# Fitting a minibinder to a LisH domain-containing protein

How do you grip a surface that is oily in some places and charged in others? Nonpolar side chains favor burial, while polar ones give up their water readily only when a suitable partner replaces it. Our target, a LisH domain-containing protein from Enterobacterales, poses this problem at a mostly helical site.

The target sequence, possibly a single domain: MSNYSNLFQIIKMRVCRNNKESDSMLDMRNDHRSKQVWHRIEQIFILECLLDEYRKKHGSLHSPLDGKKALHHMILNKTNWPLSEIKALSFNDCILIITEYLKKENIHPDAQDFLNRMNLPTNSYPLDDFSEEDWAPKENAPFLQKDSEI

The starting minibinder, 93 residues long: SRETLEAFEAVQARNAKLPRLHRRVILRLLERFFDEFSERLDNRELNERMVEAKEALVDEAEELGPGASVEEFARAARRVAEREAEEVRRELQ

In silico complex, binder last:
Amino acid sequence: MSNYSNLFQIIKMRVCRNNKESDSMLDMRNDHRSKQVWHRIEQIFILECLLDEYRKKHGSLHSPLDGKKALHHMILNKTNWPLSEIKALSFNDCILIITEYLKKENIHPDAQDFLNRMNLPTNSYPLDDFSEEDWAPKENAPFLQKDSEI
Amino acid sequence: SRETLEAFEAVQARNAKLPRLHRRVILRLLERFFDEFSERLDNRELNERMVEAKEALVDEAEELGPGASVEEFARAARRVAEREAEEVRRELQ
Repeated sequence: MSNYSNLFQIIKMRVCRNNKESDSMLDMRNDHRSKQVWHRIEQIFILECLLDEYRKKHGSLHSPLDGKKALHHMILNKTNWPLSEIKALSFNDCILIITEYLKKENIHPDAQDFLNRMNLPTNSYPLDDFSEEDWAPKENAPFLQKDSEI
Repeated sequence: SRETLEAFEAVQARNAKLPRLHRRVILRLLERFFDEFSERLDNRELNERMVEAKEALVDEAEELGPGASVEEFARAARRVAEREAEEVRRELQ
């Protein structure tokens, strides 16, 4: 069983810290910036869950596609660009390239149910100037492990 | 909130040292806590209460020690989680 509540909480706190937003700003649900920050939190959560499913499908014991490798592998499959060029991409450019895959429908049903209970804003507000450090796959990995794999 | 993230990380490090079955018990109780309060508390309070609840559960696991069965821990952990939840419920009234 994955630990979605803890994953969501650490992503929320990290995004707020990295982008110099207080936790209480998130409670201003009608505020434009609050909606952008919630959208970023959801984006990172969906990405982690998407890559978790990707690792299960395309990874192996010897090549588990841990950390950033799953994202780079997904981009390699989509683009056939040289791997060295893919590794040089910023996080935000990686997100742009995989935009069509980064959907709630593409993650595990239990993760979808979790997000549905959160009632997060899903509108198309532009995501401006968010920190490249918002995605911390090494720190997030323990919350995606199955009980039997710990 | 910076203090809360640091507290979360410290409690997580302690939690990671617990037996797998104890971690499963803590996980399930925290998900129930989150489900009850995520829409009833503001985000600052939710963050703080989740960390406090997790710390109380980890404290209980450490106090019972390695000799306690998972069943003994689960009974104690349910009482700890209910105590934490009741405190929040009183504050919400």

Each design in this ranked series mutates the running best and is compared with it. The structures are computed rather than measured, so read every effect on binding as a prediction.

## Design 1: F to H at position 34, E to G at position 39

Q: F34 and E39 sit in the binder's second helix. The starting design has no reliable docked position, so their partners are unknown. What would you expect from these mutations?

A: Expect weaker binding, likely. The variant also lacks a clear placement. Glycine may loosen the helix, but the two effects cannot be separated.

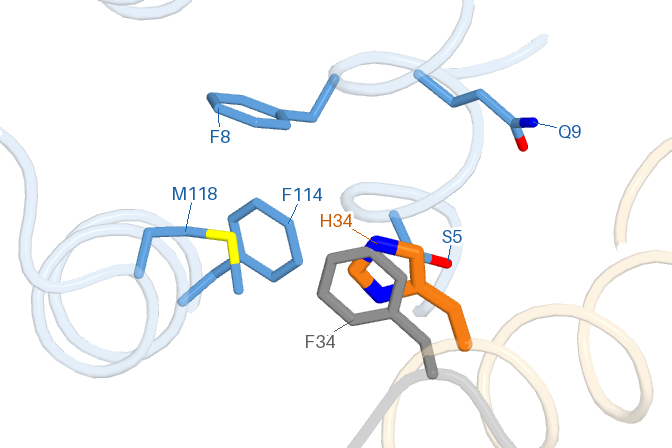
F to H at position 34 near target S5, F114 and M118, with the old side chain gray, the new one orange and target residues blue. Each close-up shows one of several predicted models, with close polar atoms joined by dashes; the description keeps to bonds found in a majority of the models.

## Design 2: R to S at position 24

Q: The binder's R24, also in helix 2, has no assignable partner. Does binding go down with serine here?

A: Yes, it is predicted to fall. A long, positive side chain becomes short and neutral, but no dependable contacts explain the loss.

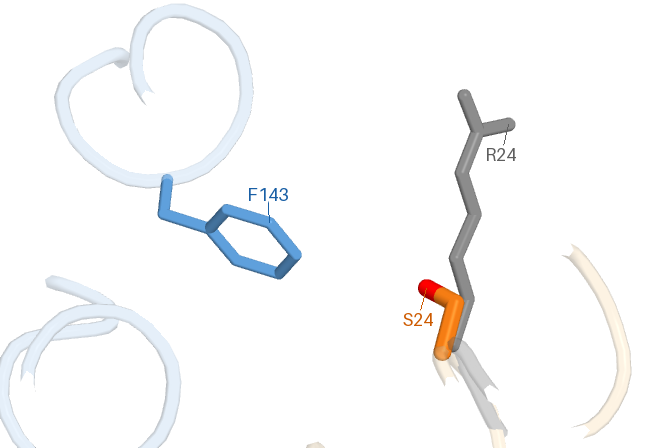
R to S at position 24 near target F143, with the old binder overlaid on the new pose.

## Design 3: E to V at position 31

Q: E31 is an acidic residue of binder helix 2, its contacts undetermined. Does valine hurt binding?

A: Yes, modeled binding suffers, and docking stays uncertain. Valine's branched shape suits helices poorly, which might contribute.

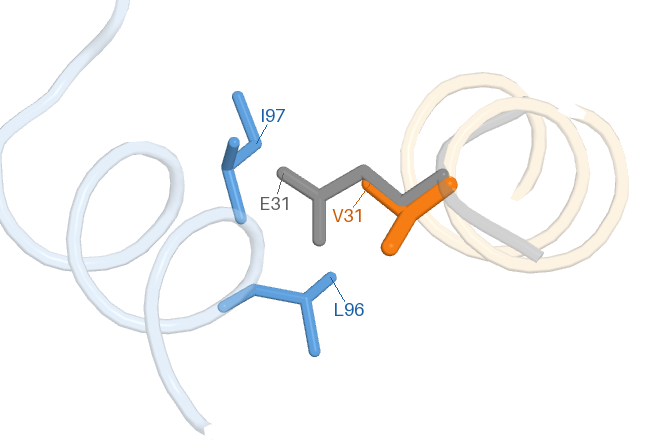
E to V at position 31 with target L96 and I97, the old binder overlaid on the new pose.

## Design 4: L to T at position 46, N to H at position 47

Q: Neither of these neighbors in binder helix 3 has established contacts. Does mutating both make a weaker binder?

A: Yes, a weaker one is predicted. The complex remains unsettled, leaving the cause open.

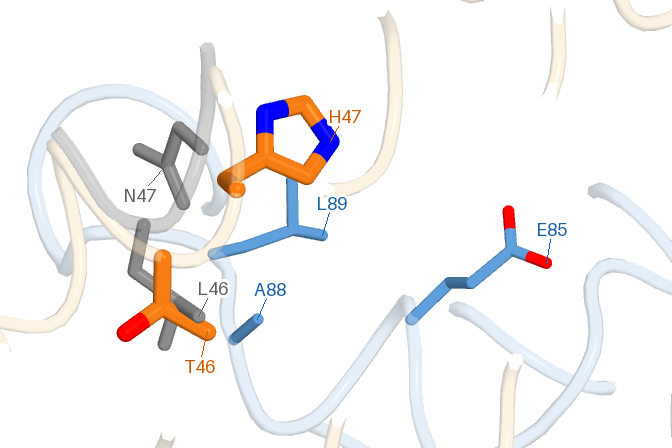
L to T at position 46 and N to H at position 47 with target E85, A88 and L89, the old binder overlaid on the new pose.

## Design 5: Q to L at position 12, E to Y at position 31

Q: The binder's Q12 (helix 1) and E31 (helix 2) are polar, with no known partners. What would you expect from more hydrophobic replacements?

A: Expect binding to weaken. No trustworthy arrangement emerges, so perhaps the extra oily surface finds nothing to match.

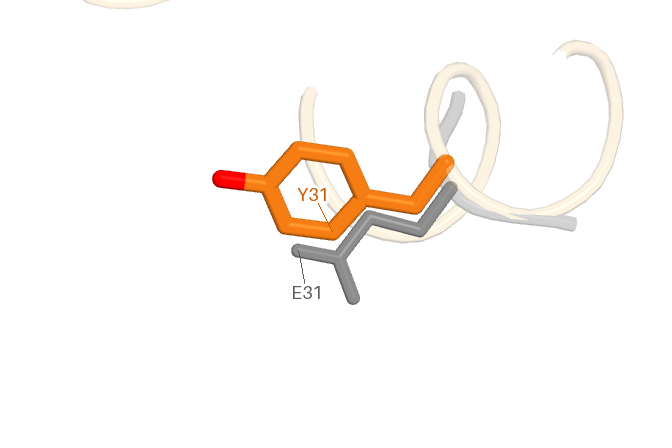
E to Y at position 31, with the old binder overlaid on the new pose and no target residue near enough to draw.

## Design 6: L to F at position 27

Q: L27 lies in binder helix 2, its neighbors on the target unresolved. Does binding drop with phenylalanine?

A: Yes, predicted binding drops. The larger, stiffer ring may be hard to accommodate, though the docking is too uncertain to show that.

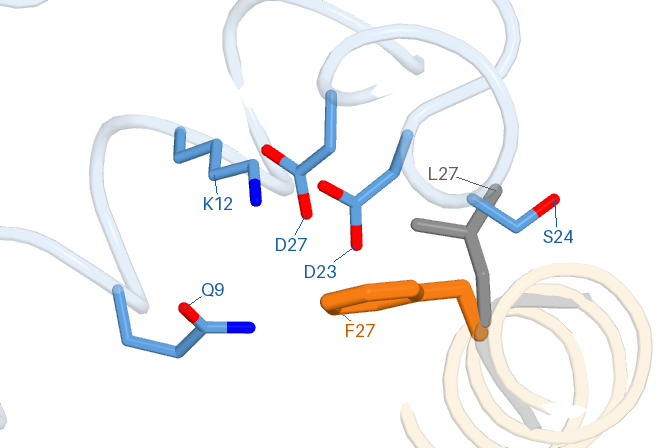
L to F at position 27 with target Q9, K12 and D23, the old binder overlaid on the new pose.

## Design 7: N to E at position 43

Q: N43 is a neutral amide in binder helix 3, without defined contacts. Does a longer, negative side chain hurt?

A: Yes, it is predicted to hurt, with no reliable interface to say why. The start remains the running best.

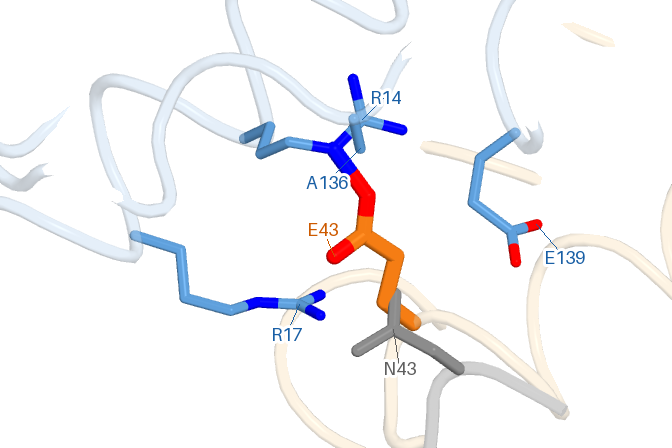
N to E at position 43 with target R14, R17 and E139, the old binder overlaid on the new pose.

## Design 8: A to Q at position 16, L to A at position 27

Q: The binder's A16 (helix 1) and L27 (helix 2) have no identifiable partners. Does enlarging one and shrinking the other make a weaker binder?

A: No, a far stronger one is predicted, and both mutations carry forward into the new running best. The binder now has a defined position, with Q16 resting against target P142 and A27 against target N3.

A small residue at position 27 may let helix 2 approach the target's N-terminus, which would fit the setback with phenylalanine. Q16 arrives at the same time, however, so neither earns sole credit.

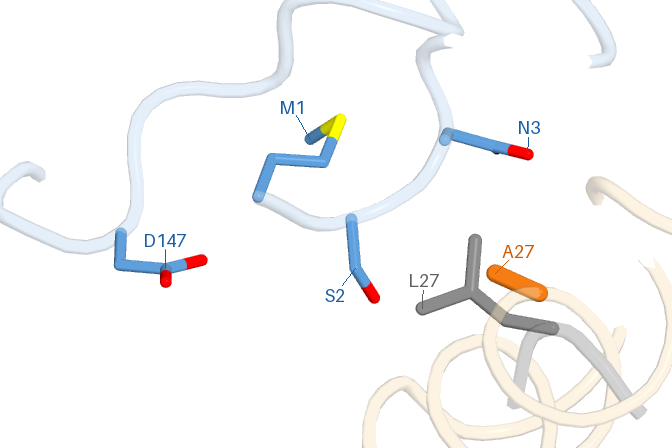
L to A at position 27 beside target M1, S2, N3 and D147.

## Design 9: T to L at position 4, F to Y at position 8

Q: In binder helix 1, T4 leans on target M13, while F8 nestles among target N6, I10, M13 and F143. What would you expect from these mutations?

A: Expect much weaker binding. The defined docking disappears. Tyrosine's hydroxyl may be costly to bury in a largely oily patch, or leucine may crowd the target methionine.

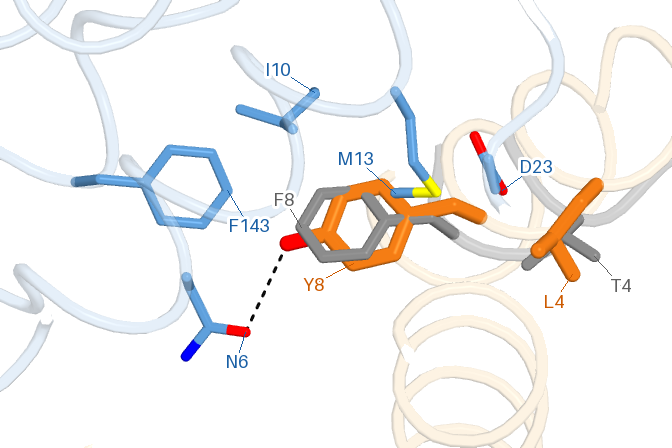
T to L at position 4 and F to Y at position 8 with target N6, I10, M13 and F143.

## Design 10: F to S at position 8, M to N at position 50

Q: Binder F8 fills that same patch, while M50 in helix 3 only grazes target S5 and Q9. Does binding go down when both become polar?

A: Yes, predicted binding falls sharply, and the binder can no longer be placed reliably. Serine probably leaves the ring's space unfilled, though asparagine may contribute.

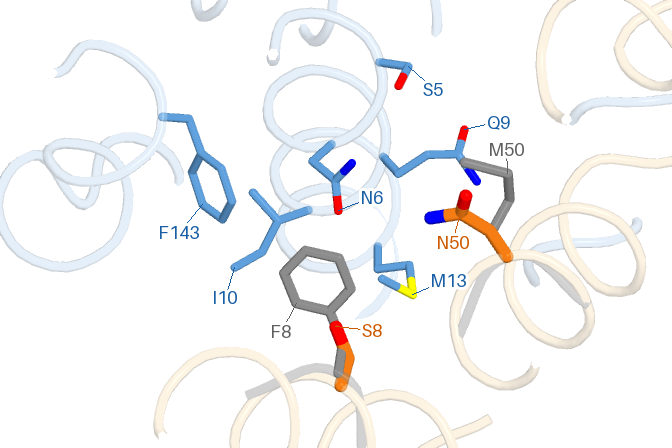
F to S at position 8 and M to N at position 50 with target Q9, I10, M13 and F143, the variant overlaid on the earlier pose.

## Design 11: F to E at position 8, N to E at position 43

Q: Binder F8 occupies the oily patch. Binder N43 hydrogen-bonds to target K12 and D27 and lies against D23, L26 and W38. Does glutamate at both positions hurt?

A: Yes, modeled binding suffers badly, and docking becomes uncertain. Plausibly, one charge faces nonpolar groups while the other is repelled by target D23 and D27. Every replacement of binder F8 so far fares poorly, although each comes with a second mutation.

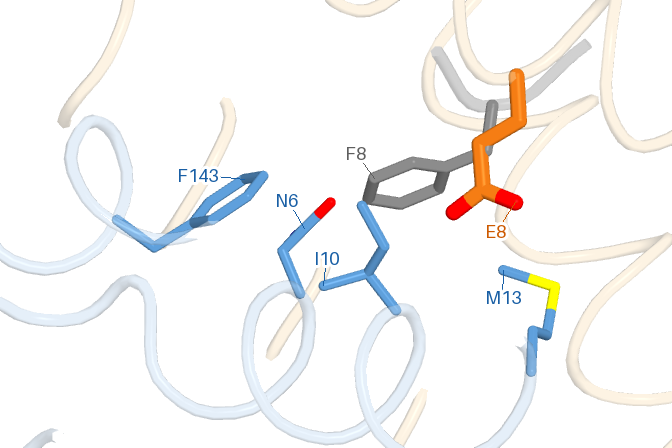
F to E at position 8 with target N6, I10, M13 and F143, the variant overlaid on the earlier pose.

## Design 12: E to R at position 9

Q: E9 in binder helix 1 sits near target E139, which is also negative. Does arginine make this a weaker binder?

A: No, a far stronger one is predicted, and it becomes the running best. R9 lies against target E139 and forms a salt bridge with it. Elsewhere, binder R24 gains a hydrogen bond to the backbone of target S148.

This mutation comes alone, so the credit is clear. Turning repulsion into attraction likely outweighs bringing a positive charge near target R14.

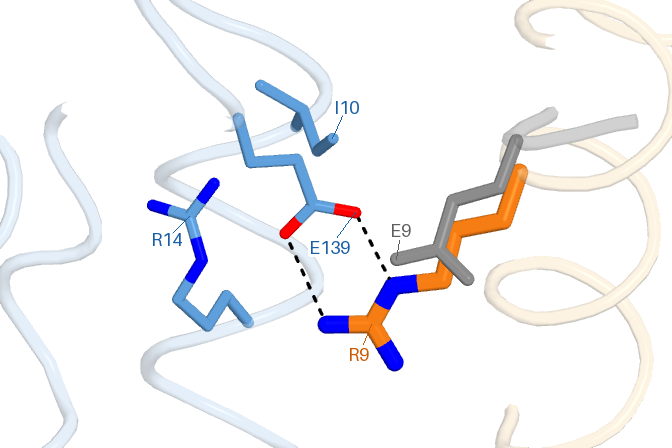
E to R at position 9 with target I10, R14 and E139.

## Design 13: R to D at position 2, D to G at position 42

Q: R2 in binder helix 1 touches positive target R17, and D42 in a binder loop lies near negative target D27. What would you expect from mutating both?

A: Expect stronger binding, probably, and both mutations join the running best. D2 forms a salt bridge with target R17, while G42 just brushes target D27. Binder R24 loses its bond to target S148, and binder N43 loses its packing against target D27.

Relief of like-charge repulsion seems to outweigh those losses, though each mutation's share is unknown.

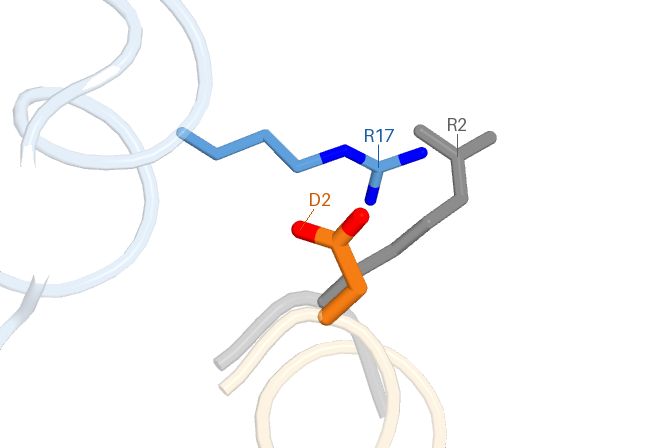
R to D at position 2 beside target R17.

## Design 14: E to Q at position 39, N to S at position 47

Q: E39 in binder helix 2 skims target R117 and N119. N47 in helix 3 hydrogen-bonds to target Q9, K12 and D23 and touches M13. Does binding go down after these mutations?

A: No, predicted binding stays about level, and the running best stands. Q39 remains peripheral. S47 loses the bond to target K12 but keeps the other partners, and binder N43 gains contact with target D23, which may compensate.

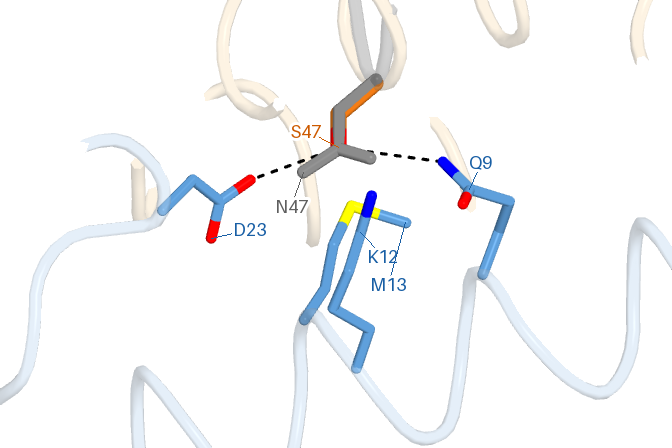
N to S at position 47 with target Q9, K12, M13 and D23.

## Design 15: D to E at position 2, G to S at position 42

Q: Binder D2 pairs with target R17, and the loop's G42 lightly touches target D27. Do slightly larger residues hurt?

A: No, modeled binding is essentially unchanged, and neither is kept. E2 preserves the salt bridge, suggesting that charge matters more than length, and S42 stays marginal. Binder E6 loses its own bridge to target R17, while binder N43 trades contacts with target D27 and W38 for new ones with K12 and D23.

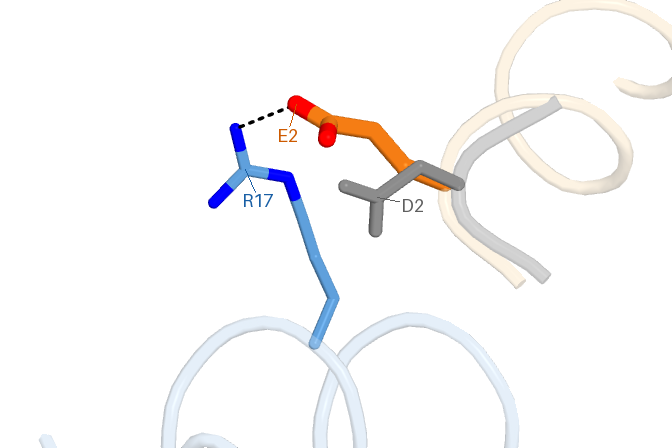
D to E at position 2 beside target R17.

## Design 16: E to S at position 31, M to S at position 50

Q: E31 in binder helix 2 presses against target S5, hydrogen-bonding to its side chain and backbone. M50 in helix 3 rests on target Q9. Do two serines make a weaker binder?

A: No, predicted binding is about the same, leaving the running best in place. S31 hardly reaches target S5, but S50 hydrogen-bonds to target Q9. The changes may offset each other, or both may matter little.

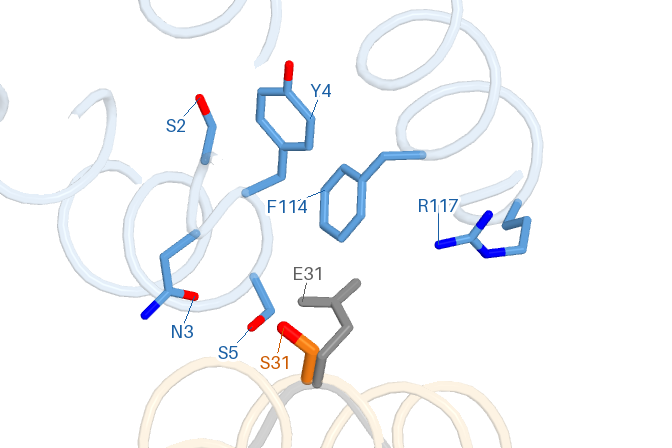
E to S at position 31 with target N3, S5, F114 and R117.

## Design 17: E to D at position 31, N to S at position 47

Q: Binder E31 bonds to target S5, and binder N47 to target Q9, K12 and D23. What would you expect from shortening both?

A: Expect roughly unchanged binding, so neither mutation carries forward. D31 retains the hydrogen bonds to target S5, while S47 makes only glancing contacts. The bonds at position 47 therefore appear dispensable in this setting.

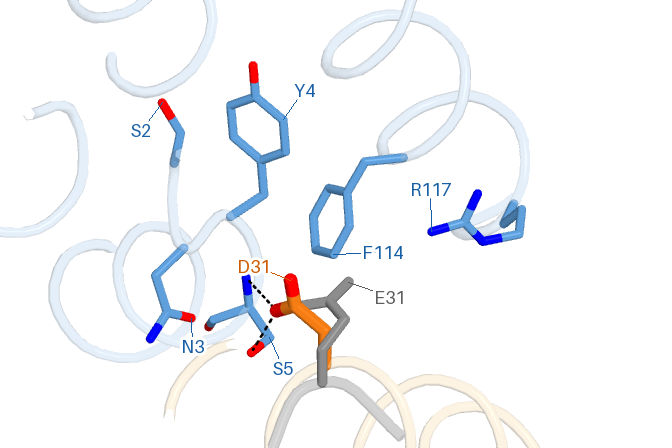
E to D at position 31 with target N3, S5, F114 and R117.

## What this target wants

Design 13 is the overall best, with a confidently modeled interface and far stronger predicted binding than the start. Its new residues are D2, R9, Q16, A27 and G42.

Its sequence: SDETLEAFRAVQARNQKLPRLHRRVIARLLERFFDEFSERLGNRELNERMVEAKEALVDEAEELGPGASVEEFARAARRVAEREAEEVRRELQ

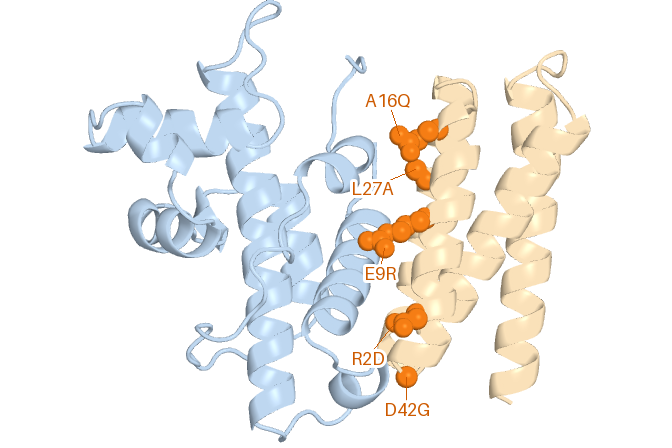
The final complex, with the target pale blue, the binder pale orange and side chains that differ from the start as orange spheres.

The predictions favor a nonpolar anchor on binder helix 1, with F8 against target I10, M13 and F143, supported by T4 and L5. On helix 2, F34 meets target F114 and M118. They also favor a small A27 by target N3 together with Q16 by target P142.

Around this core, they favor complementary charges: a positive binder residue at position 9 for target E139, an acid at position 2 for target R17, and a neutral one at position 42 beside target D27. Binder E6 and D35 add salt bridges to target R17 and R117, respectively, and neutral N43 hydrogen-bonds to target K12 and D27.

Once the binder is docked, positions 31, 47 and 50 appear to tolerate shorter polar side chains. The predictions argue against bulk at position 27, polar replacements for binder F8, glutamate at position 43, and like charges facing each other without an opposite charge to compensate.